# Single replacements in a minibinder against a DNA-deoxyinosine glycosylase

The starting design was a 67-residue minibinder with three helices, modelled against the DNA-deoxyinosine glycosylase of Flavobacteriaceae.

Target sequence: MKTAFLPFIDSESEIIILGTFPSEKSLDRMEYYGNKQNQFWKLIYDVYETEYESVYSERLLFLKENKVALWDIFQSCERKGSLDSNIMHPEANDFEKLFANYPNLIKIVFSSKNAYNYYKKYVGNNFGKEILIMPSTSGLYASMNYNDKLEIWKKIK

Starting binder: MAKLKLSSSGSLSNNPKDIERAVKKRGIEKVEKLYEKLIERAKESGRKDWLEAYQQVLAILKEIKER

The binder's first helix lay against target Val55 and Glu58, with binder Lys25 and Arg26 forming salt bridges to target glutamates. In the second helix, binder Leu34 and Leu38 covered a hydrophobic patch around target Phe8. Binder Arg41, Arg47 and Trp50 met the target's N-terminal loop. All structures and outcomes here were computed, and none was tested by experiment.

Each mutant carried one replacement in the binder and was compared with the reference, meaning the best design up to that point.

## Ser9Ala

Binder Ser9 lay in a loop and had no lasting contact with the target. Its replacement with alanine was predicted to be neutral, and the reference was unchanged. Alanine also made no stable contact, suggesting that the hydroxyl mattered little.

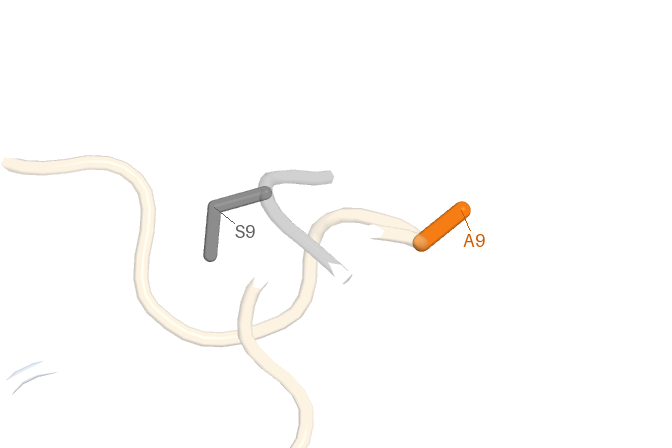
Ser9Ala superimposed, with the old side chain gray and the new one orange; target residues, blue in close-ups, are too distant to appear here. In every panel, a dashed line is a polar contact in that particular model; the discussion ignores those that don't recur across predictions.

## Arg26Glu

In the first helix, binder Arg26 rested against target Glu58 and Leu61 and formed salt bridges with Glu58 and Glu65. Glutamate here was predicted to be strongly deleterious, so arginine stayed. The mutant could not be placed reliably on the target, probably because reversing the charge turned attraction into repulsion.

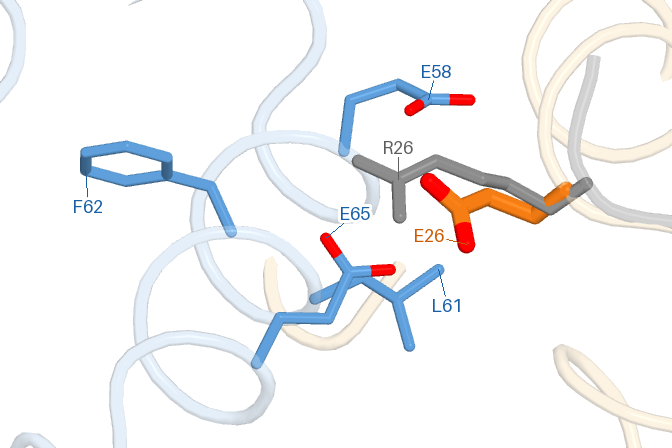
Arg26Glu overlaid on the earlier pose, with target Glu58, Leu61, Phe62 and Glu65.

## Leu12Asn

Binder Leu12, a loop residue, had no persistent partner on the target. Asparagine was predicted to be helpful, and this mutant became the reference. Asn12 had no such partner either, so the contacts did not explain the gain.

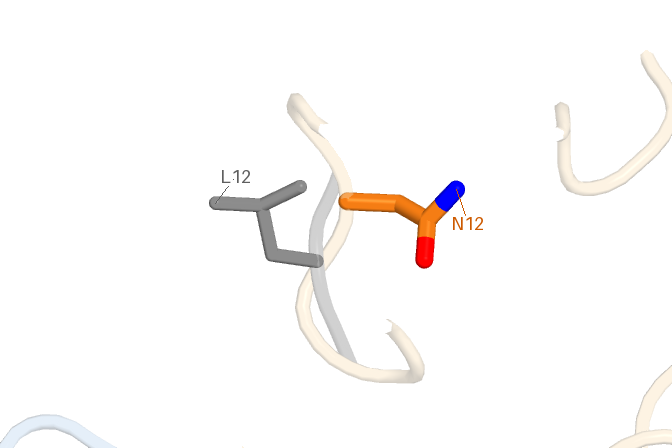
Leu12Asn, with no target residue near enough to draw.

## Ala42Asn

Binder Ala42, in the second helix, only grazed target Leu6. The asparagine mutant was rejected, as the change was predicted to be very harmful. No dependable pose emerged. A larger, polar side chain may have fitted poorly beside the leucine, and asparagine also favors helices less than alanine does.

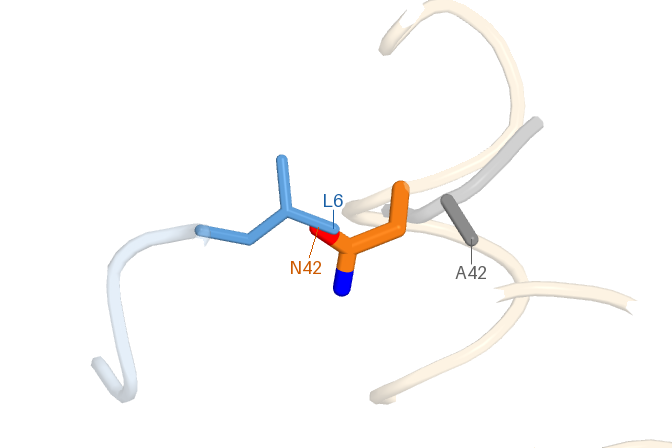
Ala42Asn overlaid on the earlier pose, beside target Leu6.

## Leu38Ala

In this reference, binder Leu38 in the second helix lightly touched target Phe8 and Leu60. Shortening it to alanine was predicted to be highly deleterious, and leucine was kept. The mutant's position on the target was uncertain, which suggested that even this light hydrophobic contact helped to seat the helix.

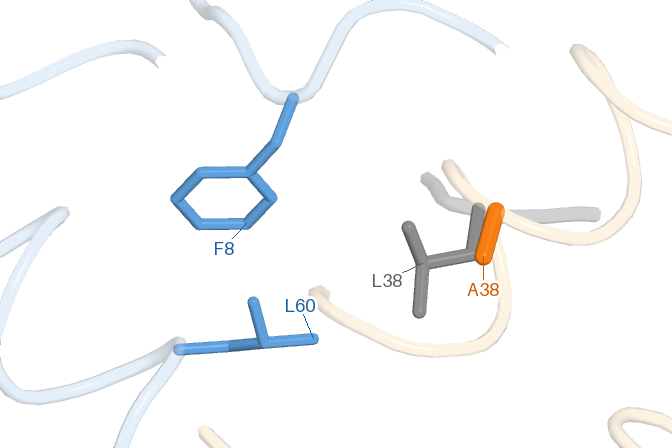
Leu38Ala with target Phe8 and Leu60.

## Val31Glu

Binder Val31 sat in the second helix, just within reach of target Leu61. Introducing glutamate was predicted to be severely harmful, leaving the reference as it was. The complex had no well-defined arrangement, perhaps because a carboxylate was ill suited to a site between a leucine and the target's acidic residues.

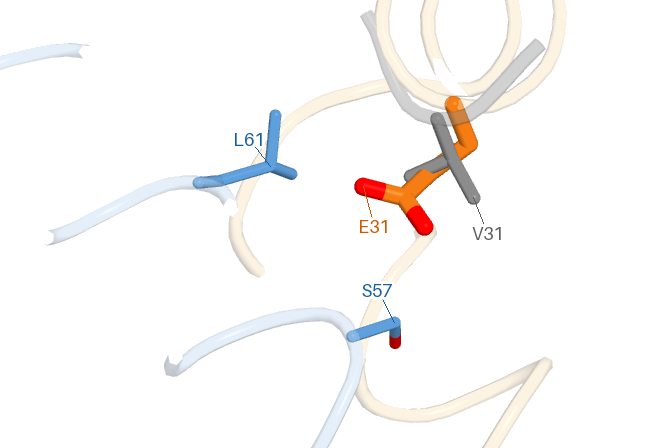
Val31Glu overlaid on the earlier pose, with target Ser57 and Leu61.

## Ala22Glu

Binder Ala22, in the first helix, lay against target Glu58. Replacement with glutamate was predicted to be strongly deleterious and was not kept. No reliable binding arrangement was found. The likely cause was added bulk and negative charge directly opposite a target glutamate.

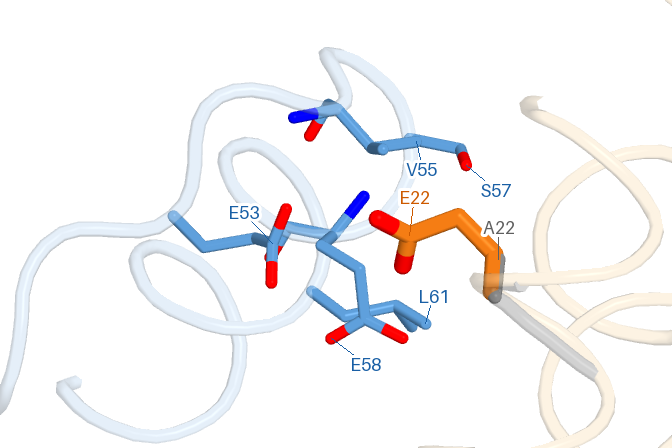
Ala22Glu overlaid on the earlier pose, with target Glu53, Val55, Ser57, Glu58 and Leu61.

## Ala22Ser

The same alanine, facing target Glu58, was next changed to serine. This was predicted to be harmful, though less so than glutamate, and alanine remained. Ser22 kept the contact and hydrogen-bonded to target Ser57 and Glu58, while binder Lys30 gained contact with target Leu61. The new bonds may not have repaid the cost of burying a polar group.

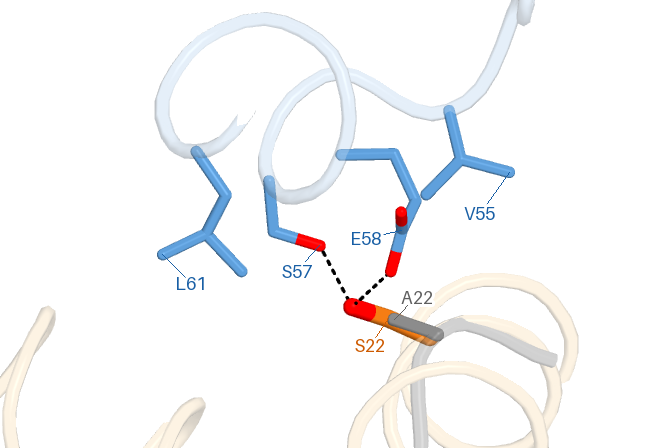
Ala22Ser with target Val55, Ser57, Glu58 and Leu61.

## Asn14Asp

Binder Asn14 occupied a loop without consistently touching the target. Aspartate was predicted to be beneficial and joined Asn12 in the reference. Asp14 lay against target Val55 and Tyr56 and hydrogen-bonded to the backbone of Tyr56 and Ser57 and to the Ser57 side chain. Binder Tyr35 also gained a bond to that serine. The carboxylate probably capped the start of the target helix, where free backbone amides favor a negative charge.

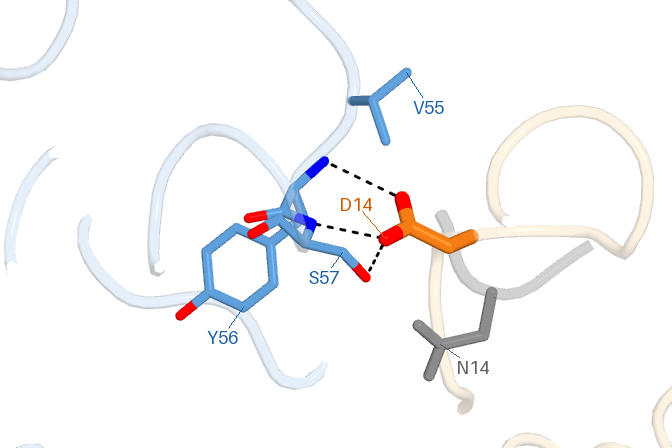
Asn14Asp with target Val55, Tyr56 and Ser57.

## Trp50Gln

From the third helix, binder Trp50 contacted target Phe5 and Met30. Exchanging it for glutamine was predicted to be helpful, and the replacement was carried forward. Gln50 retained both contacts, reached target Leu6 and hydrogen-bonded to its backbone. Binder Leu38 and Ser45 also settled against target Phe8 and Leu6, respectively. The slimmer side chain may have allowed a closer fit while satisfying an exposed backbone group.

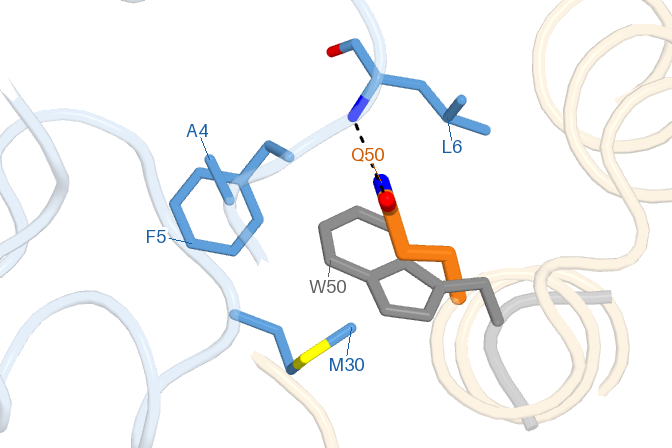
Trp50Gln with target Ala4, Phe5, Leu6 and Met30.

## Val31Tyr

Binder Val31, still in marginal contact with target Leu61, was replaced with tyrosine. The change was predicted to be harmless but offered no advantage, so valine stayed. In a shifted pose, Tyr31 touched target Ser57, Glu58 and Leu61 and hydrogen-bonded to Glu58, while binder Asp14 lost its bonds to target Ser57. Gains and losses may have cancelled. Tolerance of the large ring suggested that charge, more than size, had counted against glutamate here.

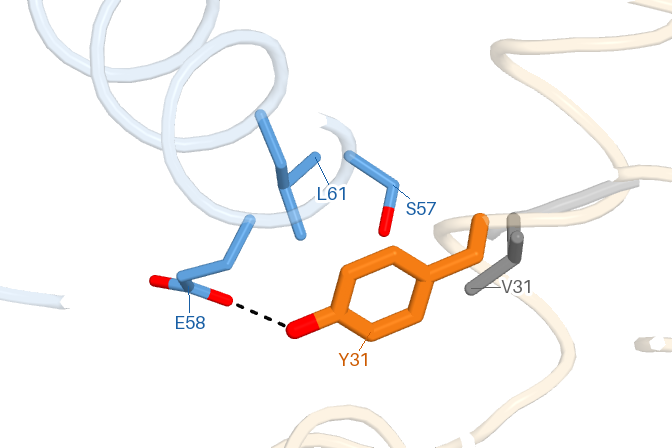
Val31Tyr with target Ser57, Glu58 and Leu61.

## Asp14Ile

Binder Asp14 touched target Val55 and bonded to Tyr56 and Ser57, although it lay near the like charge of target Glu31. Isoleucine was predicted to be highly deleterious and was discarded. Ile14 made no lasting contact, and hydrogen bonds from binder Ser13 to target Glu31 and from binder Tyr35 to target Ser57 disappeared. Losing the proposed helix cap apparently outweighed any relief of repulsion.

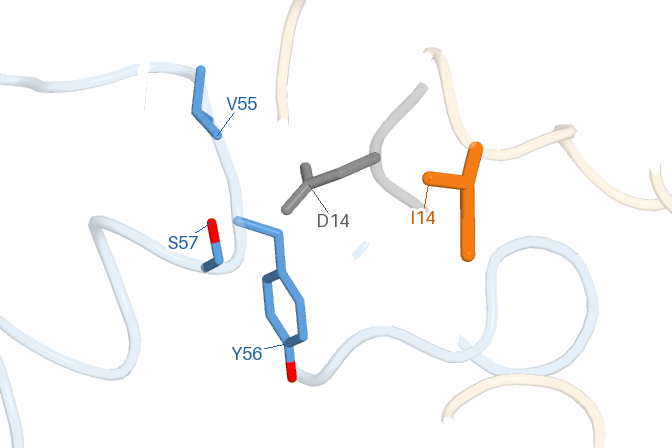
Asp14Ile with target Val55, Tyr56 and Ser57.

## Asp18Ser

Binder Asp18, in the first helix, rested on target Val55. A serine in its place was predicted to be harmful, and the reference stood. Ser18 still touched Val55, but binder Asp14 no longer did. Asp18 may therefore have helped to position the neighboring loop.

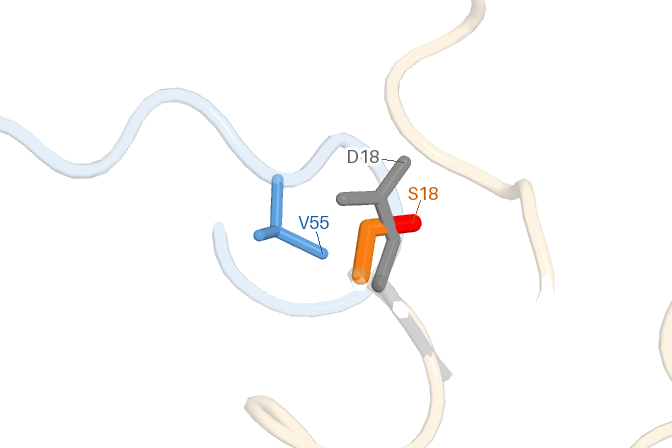
Asp18Ser beside target Val55.

## Arg41Val

Binder Arg41 extended from the second helix across target Leu6 and Pro7, hydrogen-bonding to the backbone of Pro7 and Ile9 and to Tyr102. Valine was predicted to be very harmful, so arginine was retained. The binder moved, and Val41 touched only Leu6. The loss probably reflected a side chain with neither the reach nor the hydrogen-bond donors of arginine.

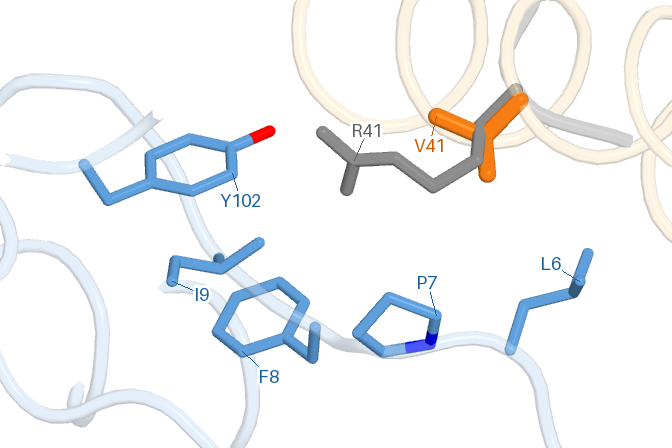
Arg41Val with target Leu6, Pro7, Phe8, Ile9 and Tyr102.

## Leu38Ala alongside Asp14 and Gln50

Binder Leu38, now seated against target Phe8, was again changed to alanine. As before, the replacement was predicted to be strongly deleterious and was rejected. Ala38 had no stable target contact, consistent with a methyl group being too short to reach the aromatic ring.

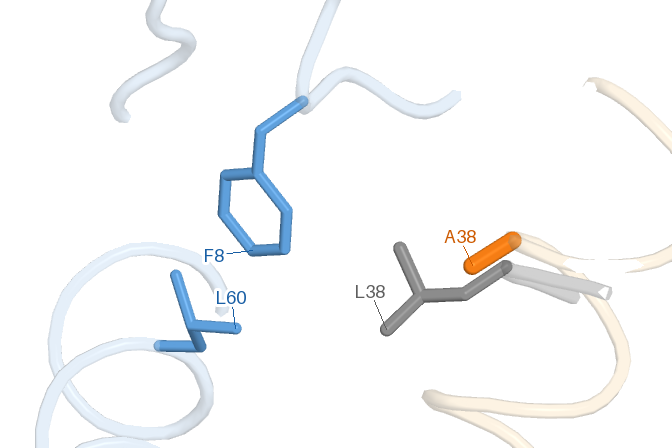
Leu38Ala with target Phe8 and Leu60.

## Arg47Tyr

Binder Arg47, in the loop before the third helix, touched target Thr3 and Leu6 and hydrogen-bonded to the Ala4 backbone. Tyrosine was predicted to be neutral and was not adopted. Tyr47 lay against target Thr3, Phe5 and Leu6 without that bond, and binder Arg41 lost its contacts with target Leu6 and Pro7. Packing by the ring may have offset these losses.

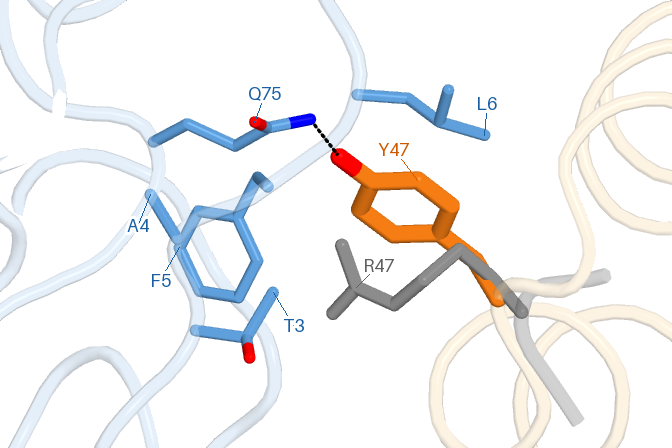
Arg47Tyr with target Thr3, Ala4, Phe5, Leu6 and Gln75.

## Tyr35Ile

Binder Tyr35, in the second helix, both touched and hydrogen-bonded to target Ser57. Replacing it with isoleucine was predicted to be beneficial, giving a new reference. Ile35 kept the contact without the bond, and the pose changed. Binder Ser13 traded its bond to target Glu31 for one to the Arg29 backbone, binder Ala22 reached target Val55, and binder Lys25 formed a salt bridge with target Glu51. Binder Asp14 lost some of its contacts. The smaller side chain may have let the whole binder sit more favorably.

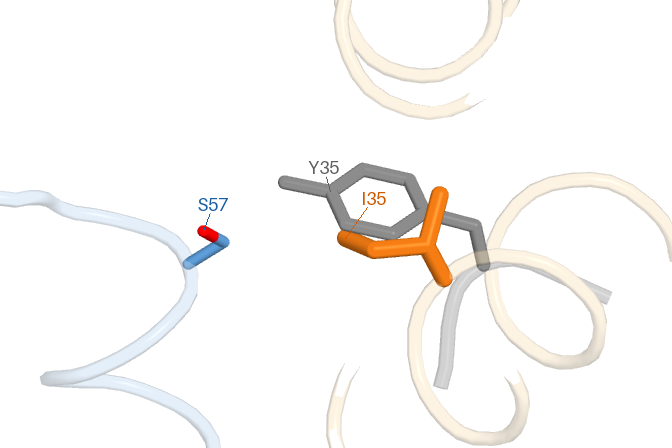
Tyr35Ile beside target Ser57.

## Gln50Asn

Binder Gln50 contacted target Phe5 and Leu6 and bonded to the Leu6 backbone. Asparagine, one methylene shorter, was predicted to be severely harmful, and glutamine stayed. The mutant lacked a trustworthy pose. Asparagine was probably too short either to make glutamine's bond or to cover the surface that tryptophan had covered.

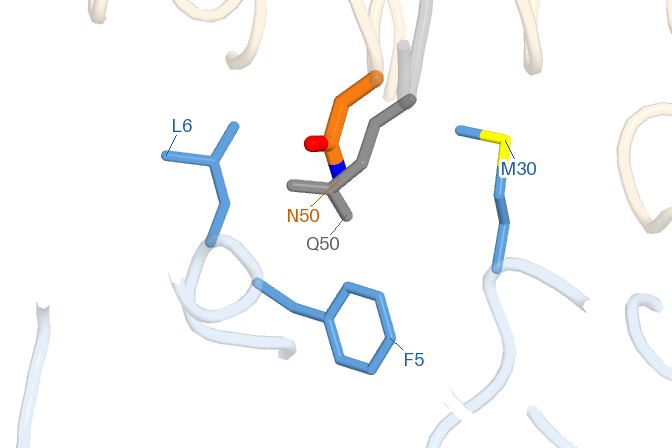
Gln50Asn with target Phe5, Leu6 and Met30.

## The final design and the target's preferences

The best design combined Leu12Asn, Asn14Asp, Tyr35Ile and Trp50Gln. It was predicted to be far better than the start, and its interface was modelled with confidence.

Final binder: MAKLKLSSSGSNSDNPKDIERAVKKRGIEKVEKLIEKLIERAKESGRKDQLEAYQQVLAILKEIKER

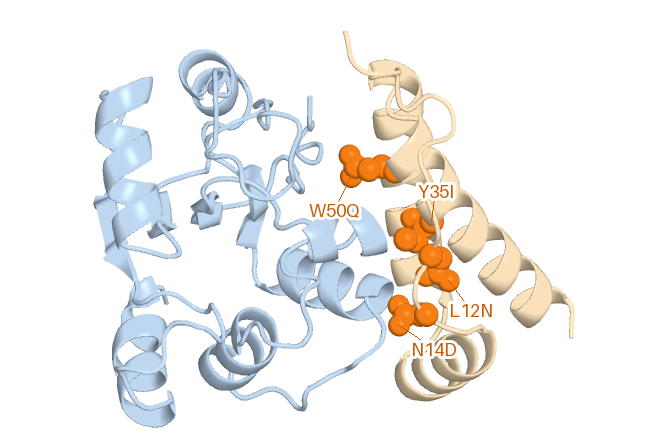
The final complex, with the target pale blue, the binder pale orange and side chains that differ from the start as orange spheres.

The predictions favored a hydrophobic center, with binder Leu34 and Leu38 over the patch formed by target Phe8, Leu60 and Leu61, and isoleucine over tyrosine at neighboring binder position 35. Along the target's N-terminal loop, they favored long polar side chains that could reach its backbone, notably binder Arg41 and Gln50. Around the target's acidic helix, they preferred binder Asp14 at the helix start, Asp18 nearby, a small nonpolar Ala22 against target Glu58, and a positive Arg26 opposite target Glu65.

Binder positions 31 and 47 tolerated tyrosine, and asparagine was preferred to leucine at position 12, away from the contacts. The predictions argued against glutamate at binder positions 22, 26 and 31, serine at 18 and 22, isoleucine at 14, asparagine at 42, and shortening Leu38, Arg41 or Gln50.